# Designing a minibinder for a human acetyltransferase domain

The starting design is a 79-residue minibinder with three β-strands, and modelling finds no convincing way to seat it on its target, the N-acetyltransferase domain of human spermidine/spermine N(1)-acetyltransferase-like protein 1. All structures and binding changes here are computed, and none has been checked by experiment.

Target: FQIRHAEAGDCPEILRLIKELAACENMLDAMELTAADLLRDGFGDNPLFYCLIAEVNDQQKPSGKLTVGFAMYYFTYDSWTGKVLYLEDFYVTQAYQGLGIGAEMLKRLSQIAITTQCNCMHFLVVIWNQASINYYTSRGALDLSSEEGWHLFRFNREELLDMAWEE

Starting binder: GPPTYEIFFLAEKDKENGIVTIFFFVAVKGASKIDDEIVEDAEEMLENNLEDILDKSREEGILEDDDEIEIFLVVWASN

Each mutant is built from the running best and compared with it. Residues belong to the binder unless identified as the target's.

## 1. Phe8→Gln, Phe23→Tyr and Val74→Ile

Q: These positions, one on each strand, have no reliable contacts in the starting design. Do Phe8→Gln, Phe23→Tyr and Val74→Ile hurt predicted binding?

A: Yes, predicted binding suffers, so the start remains the running best. With neither design reliably placed, contacts cannot explain why.

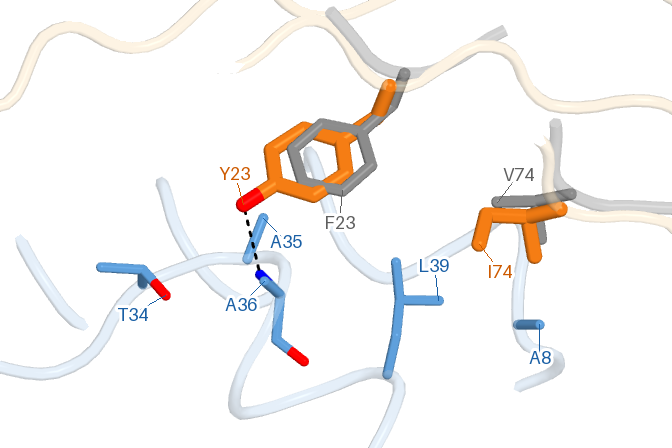
Phe23→Tyr and Val74→Ile, with old side chains gray, new ones orange, and target Ala8, Thr34, Ala35, Ala36 and Leu39 blue. Dashes in these pictures mark polar contacts in a single prediction; the text counts only contacts that most of the models share.

## 2. Leu10→Tyr

Q: Leu10, on strand 1, has no clear partner. Could Leu10→Tyr loosen the modelled grip?

A: No, the modelled grip tightens greatly, and this becomes the running best. The binder now sits in a defined position, with Tyr10 against target Pro12 and Ala35. The larger ring probably bridges these two nonpolar helix residues.

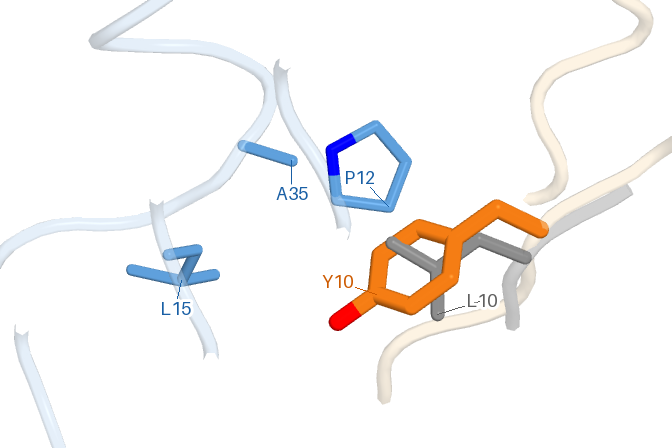
Leu10→Tyr with target Pro12, Leu15 and Ala35.

## 3. Phe25→Val

Q: Phe25, on strand 2, rests on target Gly9, Pro12 and Leu39. Which is predicted to bind more tightly, the Phe25→Val mutant or the running best?

A: The running best, by far. The mutant has no dependable placement, perhaps because valine is too short to cover the same surface.

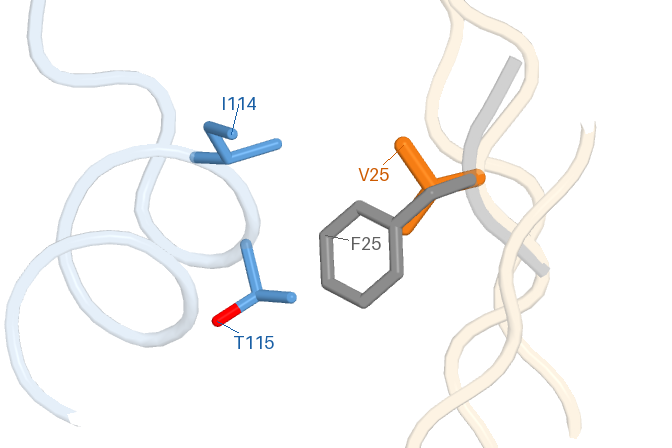
Phe25→Val with target Ile114 and Thr115, the old binder overlaid on the new pose.

## 4. Trp76→Lys

Q: Trp76, on strand 3, lies along target Glu7, Ala8 and Gly9 and hydrogen-bonds to that glutamate. Is Trp76→Lys worth pursuing?

A: No, it is predicted to bind far worse, and its position becomes uncertain. Lysine could in principle pair with glutamate, but apparently cannot replace a broad ring.

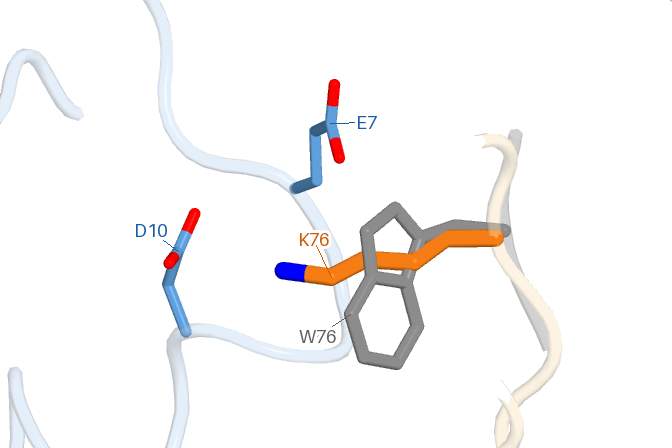
Trp76→Lys with target Glu7 and Asp10, the old binder overlaid on the new pose.

## 5. Pro2→Glu, Gly18→Asn and Val74→Leu

Q: Pro2 in a loop and Gly18 on strand 2 have no consistent partners, while Val74 meets target Leu39. Do Pro2→Glu, Gly18→Asn and Val74→Leu hurt predicted binding?

A: Yes, predicted binding suffers badly, leaving no trustworthy interface. Leucine may fit poorly, or replacing proline or glycine may disturb the fold, but these effects cannot be separated.

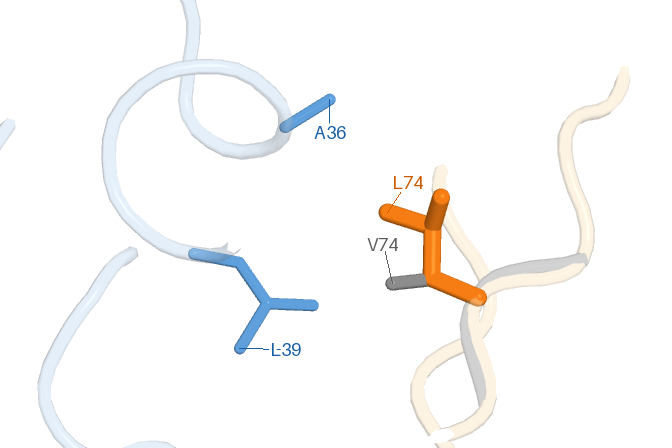
Val74→Leu with target Ala36 and Leu39, the old binder overlaid on the new pose.

## 6. Glu12→His, Val74→Ile and Trp76→Val

Q: Glu12, on strand 1, touches target Ala35 and hydrogen-bonds to its backbone. Val74 meets target Leu39, and Trp76 covers target Glu7 through Gly9. Could Glu12→His, Val74→Ile and Trp76→Val cost some modelled grip?

A: Yes, the modelled grip loosens sharply, and the binder no longer settles in place. Losing the ring at position 76 is a plausible cause, given mutant 4, though the other edits may contribute.

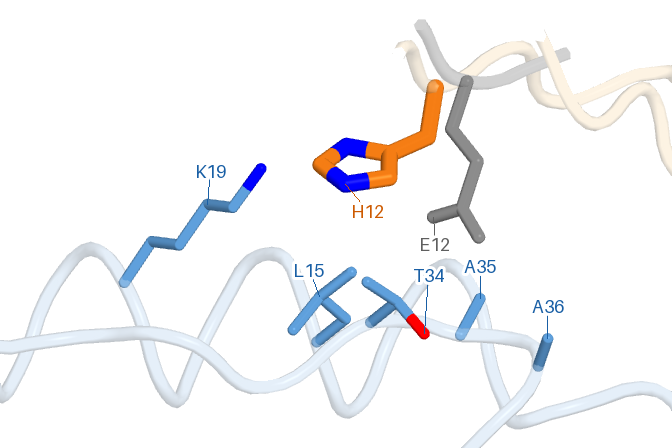
Glu12→His with target Leu15, Lys19, Thr34, Ala35 and Ala36.

## 7. Phe23→Leu, Trp76→Tyr and Ala77→Leu

Q: Phe23 sits against target Ala35, Ala36 and Leu39, Trp76 covers target Glu7 through Gly9, and Ala77 on strand 3 has no regular partner. Which is predicted to bind more tightly, the running best or a mutant with Phe23→Leu, Trp76→Tyr and Ala77→Leu?

A: The mutant, which becomes the running best. Leu23 and Tyr76 keep their predecessors' partners, minus the tryptophan's hydrogen bond, and Leu77 grazes target Glu7. Glu12 gains contact with target Thr34 and a hydrogen bond to the backbone of target Ala36, while Glu16 nears the similarly charged target Glu32. The binder may sit more snugly, but no single edit can take the credit.

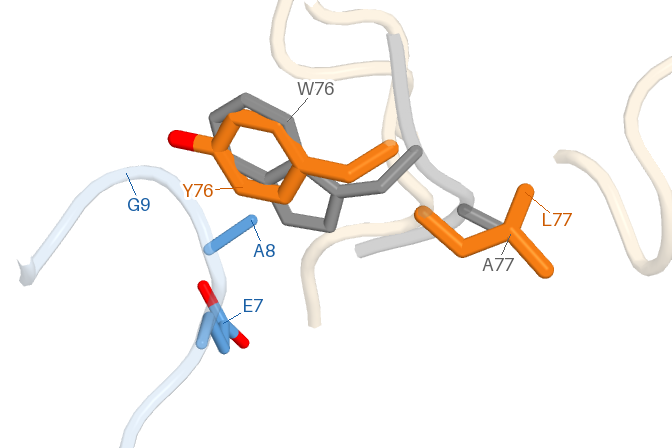
Trp76→Tyr and Ala77→Leu with target Glu7, Ala8 and Gly9.

## 8. Leu77→Lys

Q: Leu77 only brushes target Glu7. Is Leu77→Lys worth pursuing?

A: Not for predicted binding, which is about the same, so leucine stays. Lys77 also just brushes that glutamate, and Glu16 is no longer near target Glu32. Position 77 seems too peripheral for an opposite charge to help.

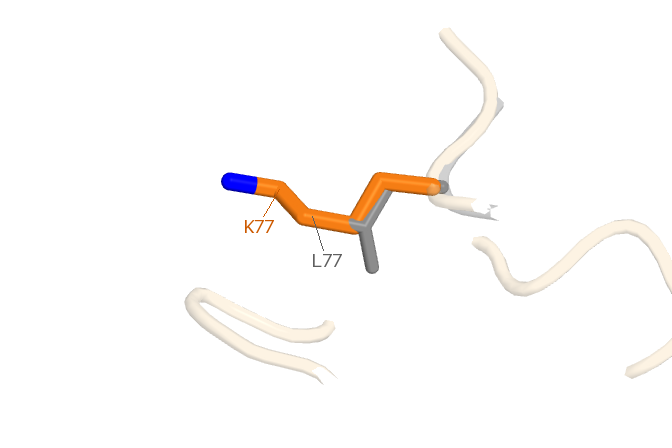
Leu77→Lys, with no target residue near enough to draw.

## 9. Phe72→Ile

Q: Phe72, on strand 3, makes no lasting contact with the target. Does Phe72→Ile hurt predicted binding?

A: No, it is predicted to help slightly, and this becomes the running best. Ile72 lightly touches target Leu39, while Leu23 and Phe25 lose their packing against it. That exchange does not clearly explain the gain.

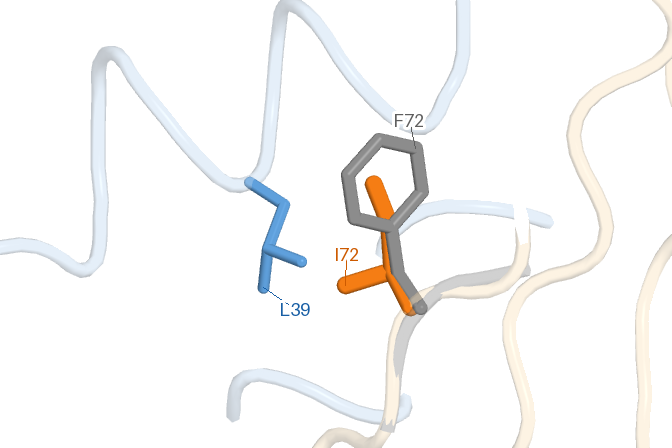
Phe72→Ile with target Leu39.

## 10. Phe25→Asn

Q: Phe25 now covers target Ala8, Gly9 and Pro12. Could Phe25→Asn weaken the modelled grip?

A: Yes, the modelled grip loosens. Asn25 only skims target Ala8 and Gly9, and the backbone of Asn79 loses its hydrogen bond to target Glu7. A small polar side chain probably leaves this patch poorly covered.

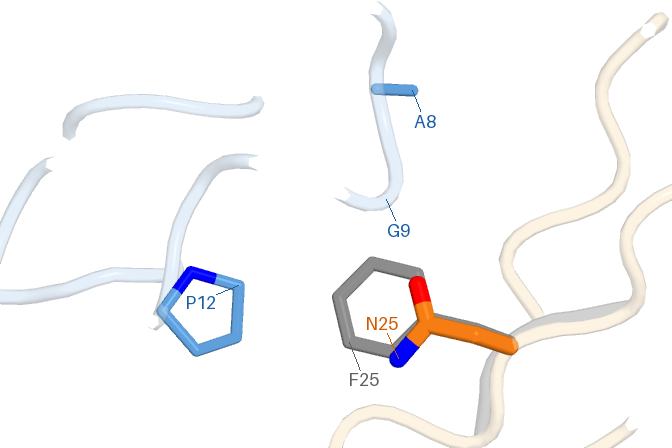
Phe25→Asn with target Ala8, Gly9 and Pro12.

## 11. Glu6→Tyr

Q: Glu6, on strand 1, has no consistent target partner. Which is expected to bind more tightly, the Glu6→Tyr mutant or the running best?

A: Neither; they look equivalent, and Glu6 stays. Tyr6 just reaches target Pro62 and Ser63, probably too lightly to matter.

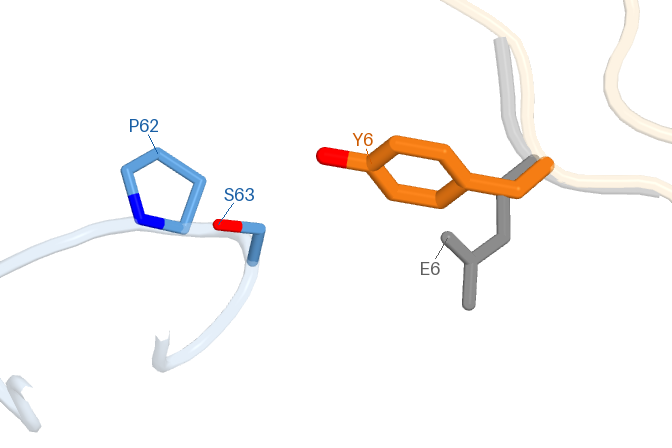
Glu6→Tyr with target Pro62 and Ser63.

## 12. Phe25→Leu

Q: Phe25 lays its ring over target Ala8, Gly9 and Pro12. Is Phe25→Leu worth pursuing?

A: No, it is predicted to bind far worse. Leu25 makes only glancing contact with those residues, and the Asn79 backbone again loses its bond to target Glu7. The ring's size and shape seem to matter more than hydrophobicity alone, though the contacts do not explain why asparagine costs less.

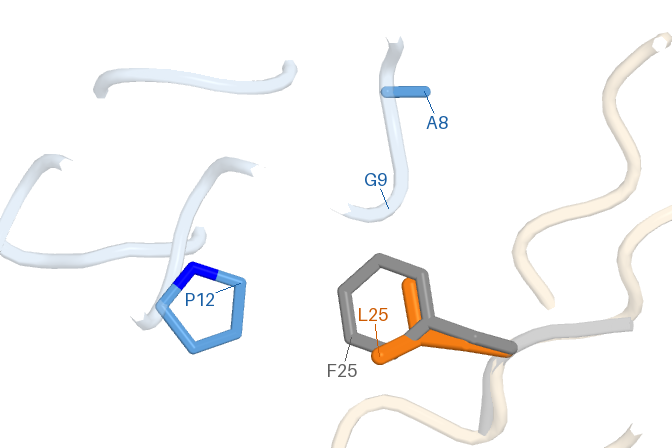
Phe25→Leu with target Ala8, Gly9 and Pro12.

## 13. Glu16→His

Q: Glu16, in a loop, holds its negative charge near target Glu32. Does Glu16→His hurt predicted binding?

A: No, it is computed to be essentially neutral and is not kept. His16 hydrogen-bonds to target Glu32, which Lys15 now touches too. Water may screen this site enough that neither repulsion nor bonding counts for much.

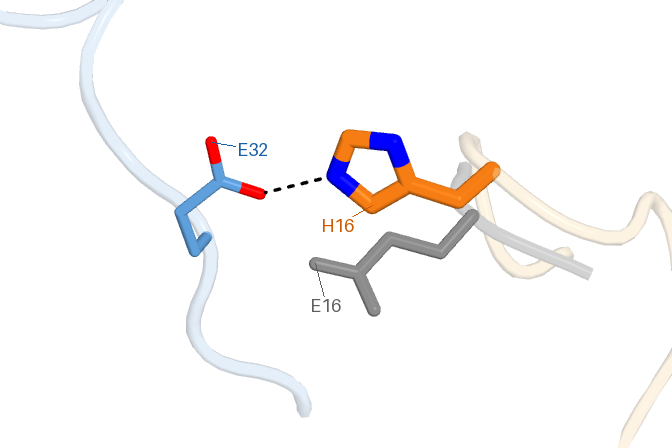
Glu16→His with target Glu32.

## 14. Phe8→Met, Ser32→Asp and Leu77→Lys

Q: Phe8 rests on target Gly9, loop residue Ser32 has no regular partner, and Leu77 grazes target Glu7. Could Phe8→Met, Ser32→Asp and Leu77→Lys loosen the modelled grip?

A: No, the modelled grip stays about as before, and the running best stands. Met8 skims target Gly9 and Pro12, Asp32 and Lys77 make no lasting contact, and Glu16 is no longer near target Glu32. These positions may be tolerant, or small effects may cancel.

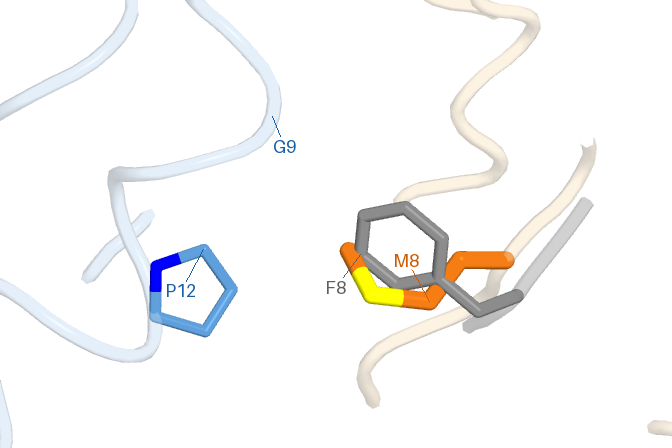
Phe8→Met with target Gly9 and Pro12.

## What this target wants

The best design overall is mutant 9, carrying Leu10→Tyr, Phe23→Leu, Phe72→Ile, Trp76→Tyr and Ala77→Leu. It is predicted to bind far better than the start, with moderate confidence in its modelled interface.

Final binder: GPPTYEIFFYAEKDKENGIVTILFFVAVKGASKIDDEIVEDAEEMLENNLEDILDKSREEGILEDDDEIEIILVVYLSN

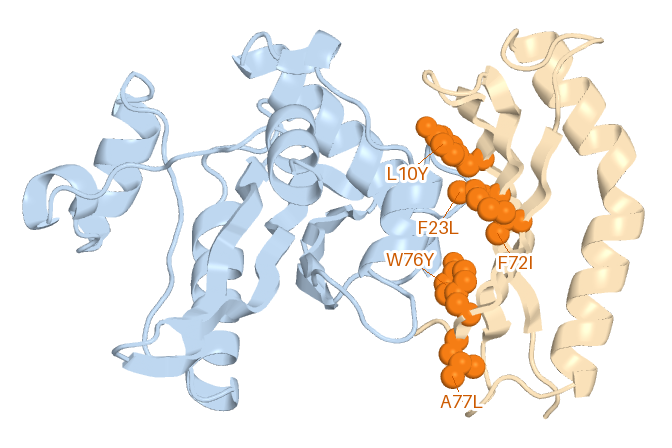
The final complex, with the target pale blue, the binder pale orange, and side chains that differ from the start as orange spheres.

The predictions favor aromatic rings laid over the target's small helix residues: Tyr10 on target Pro12 and Ala35, Phe25 on target Ala8, Gly9 and Pro12, and tyrosine or tryptophan at position 76 along target Glu7 through Gly9.

Around these rings, the favored design puts nonpolar Leu23 on target Ala35 and Ala36, and Val74 on target Leu39. Glu12 hydrogen-bonds to the backbone of those alanines, while Ser78 and the Asn79 backbone bond to target Glu7, although none of these positions is tested alone.

The predictions argue against giving up the ring at position 25 or 76, and show no clear reward for better charge matching at positions 16 and 77.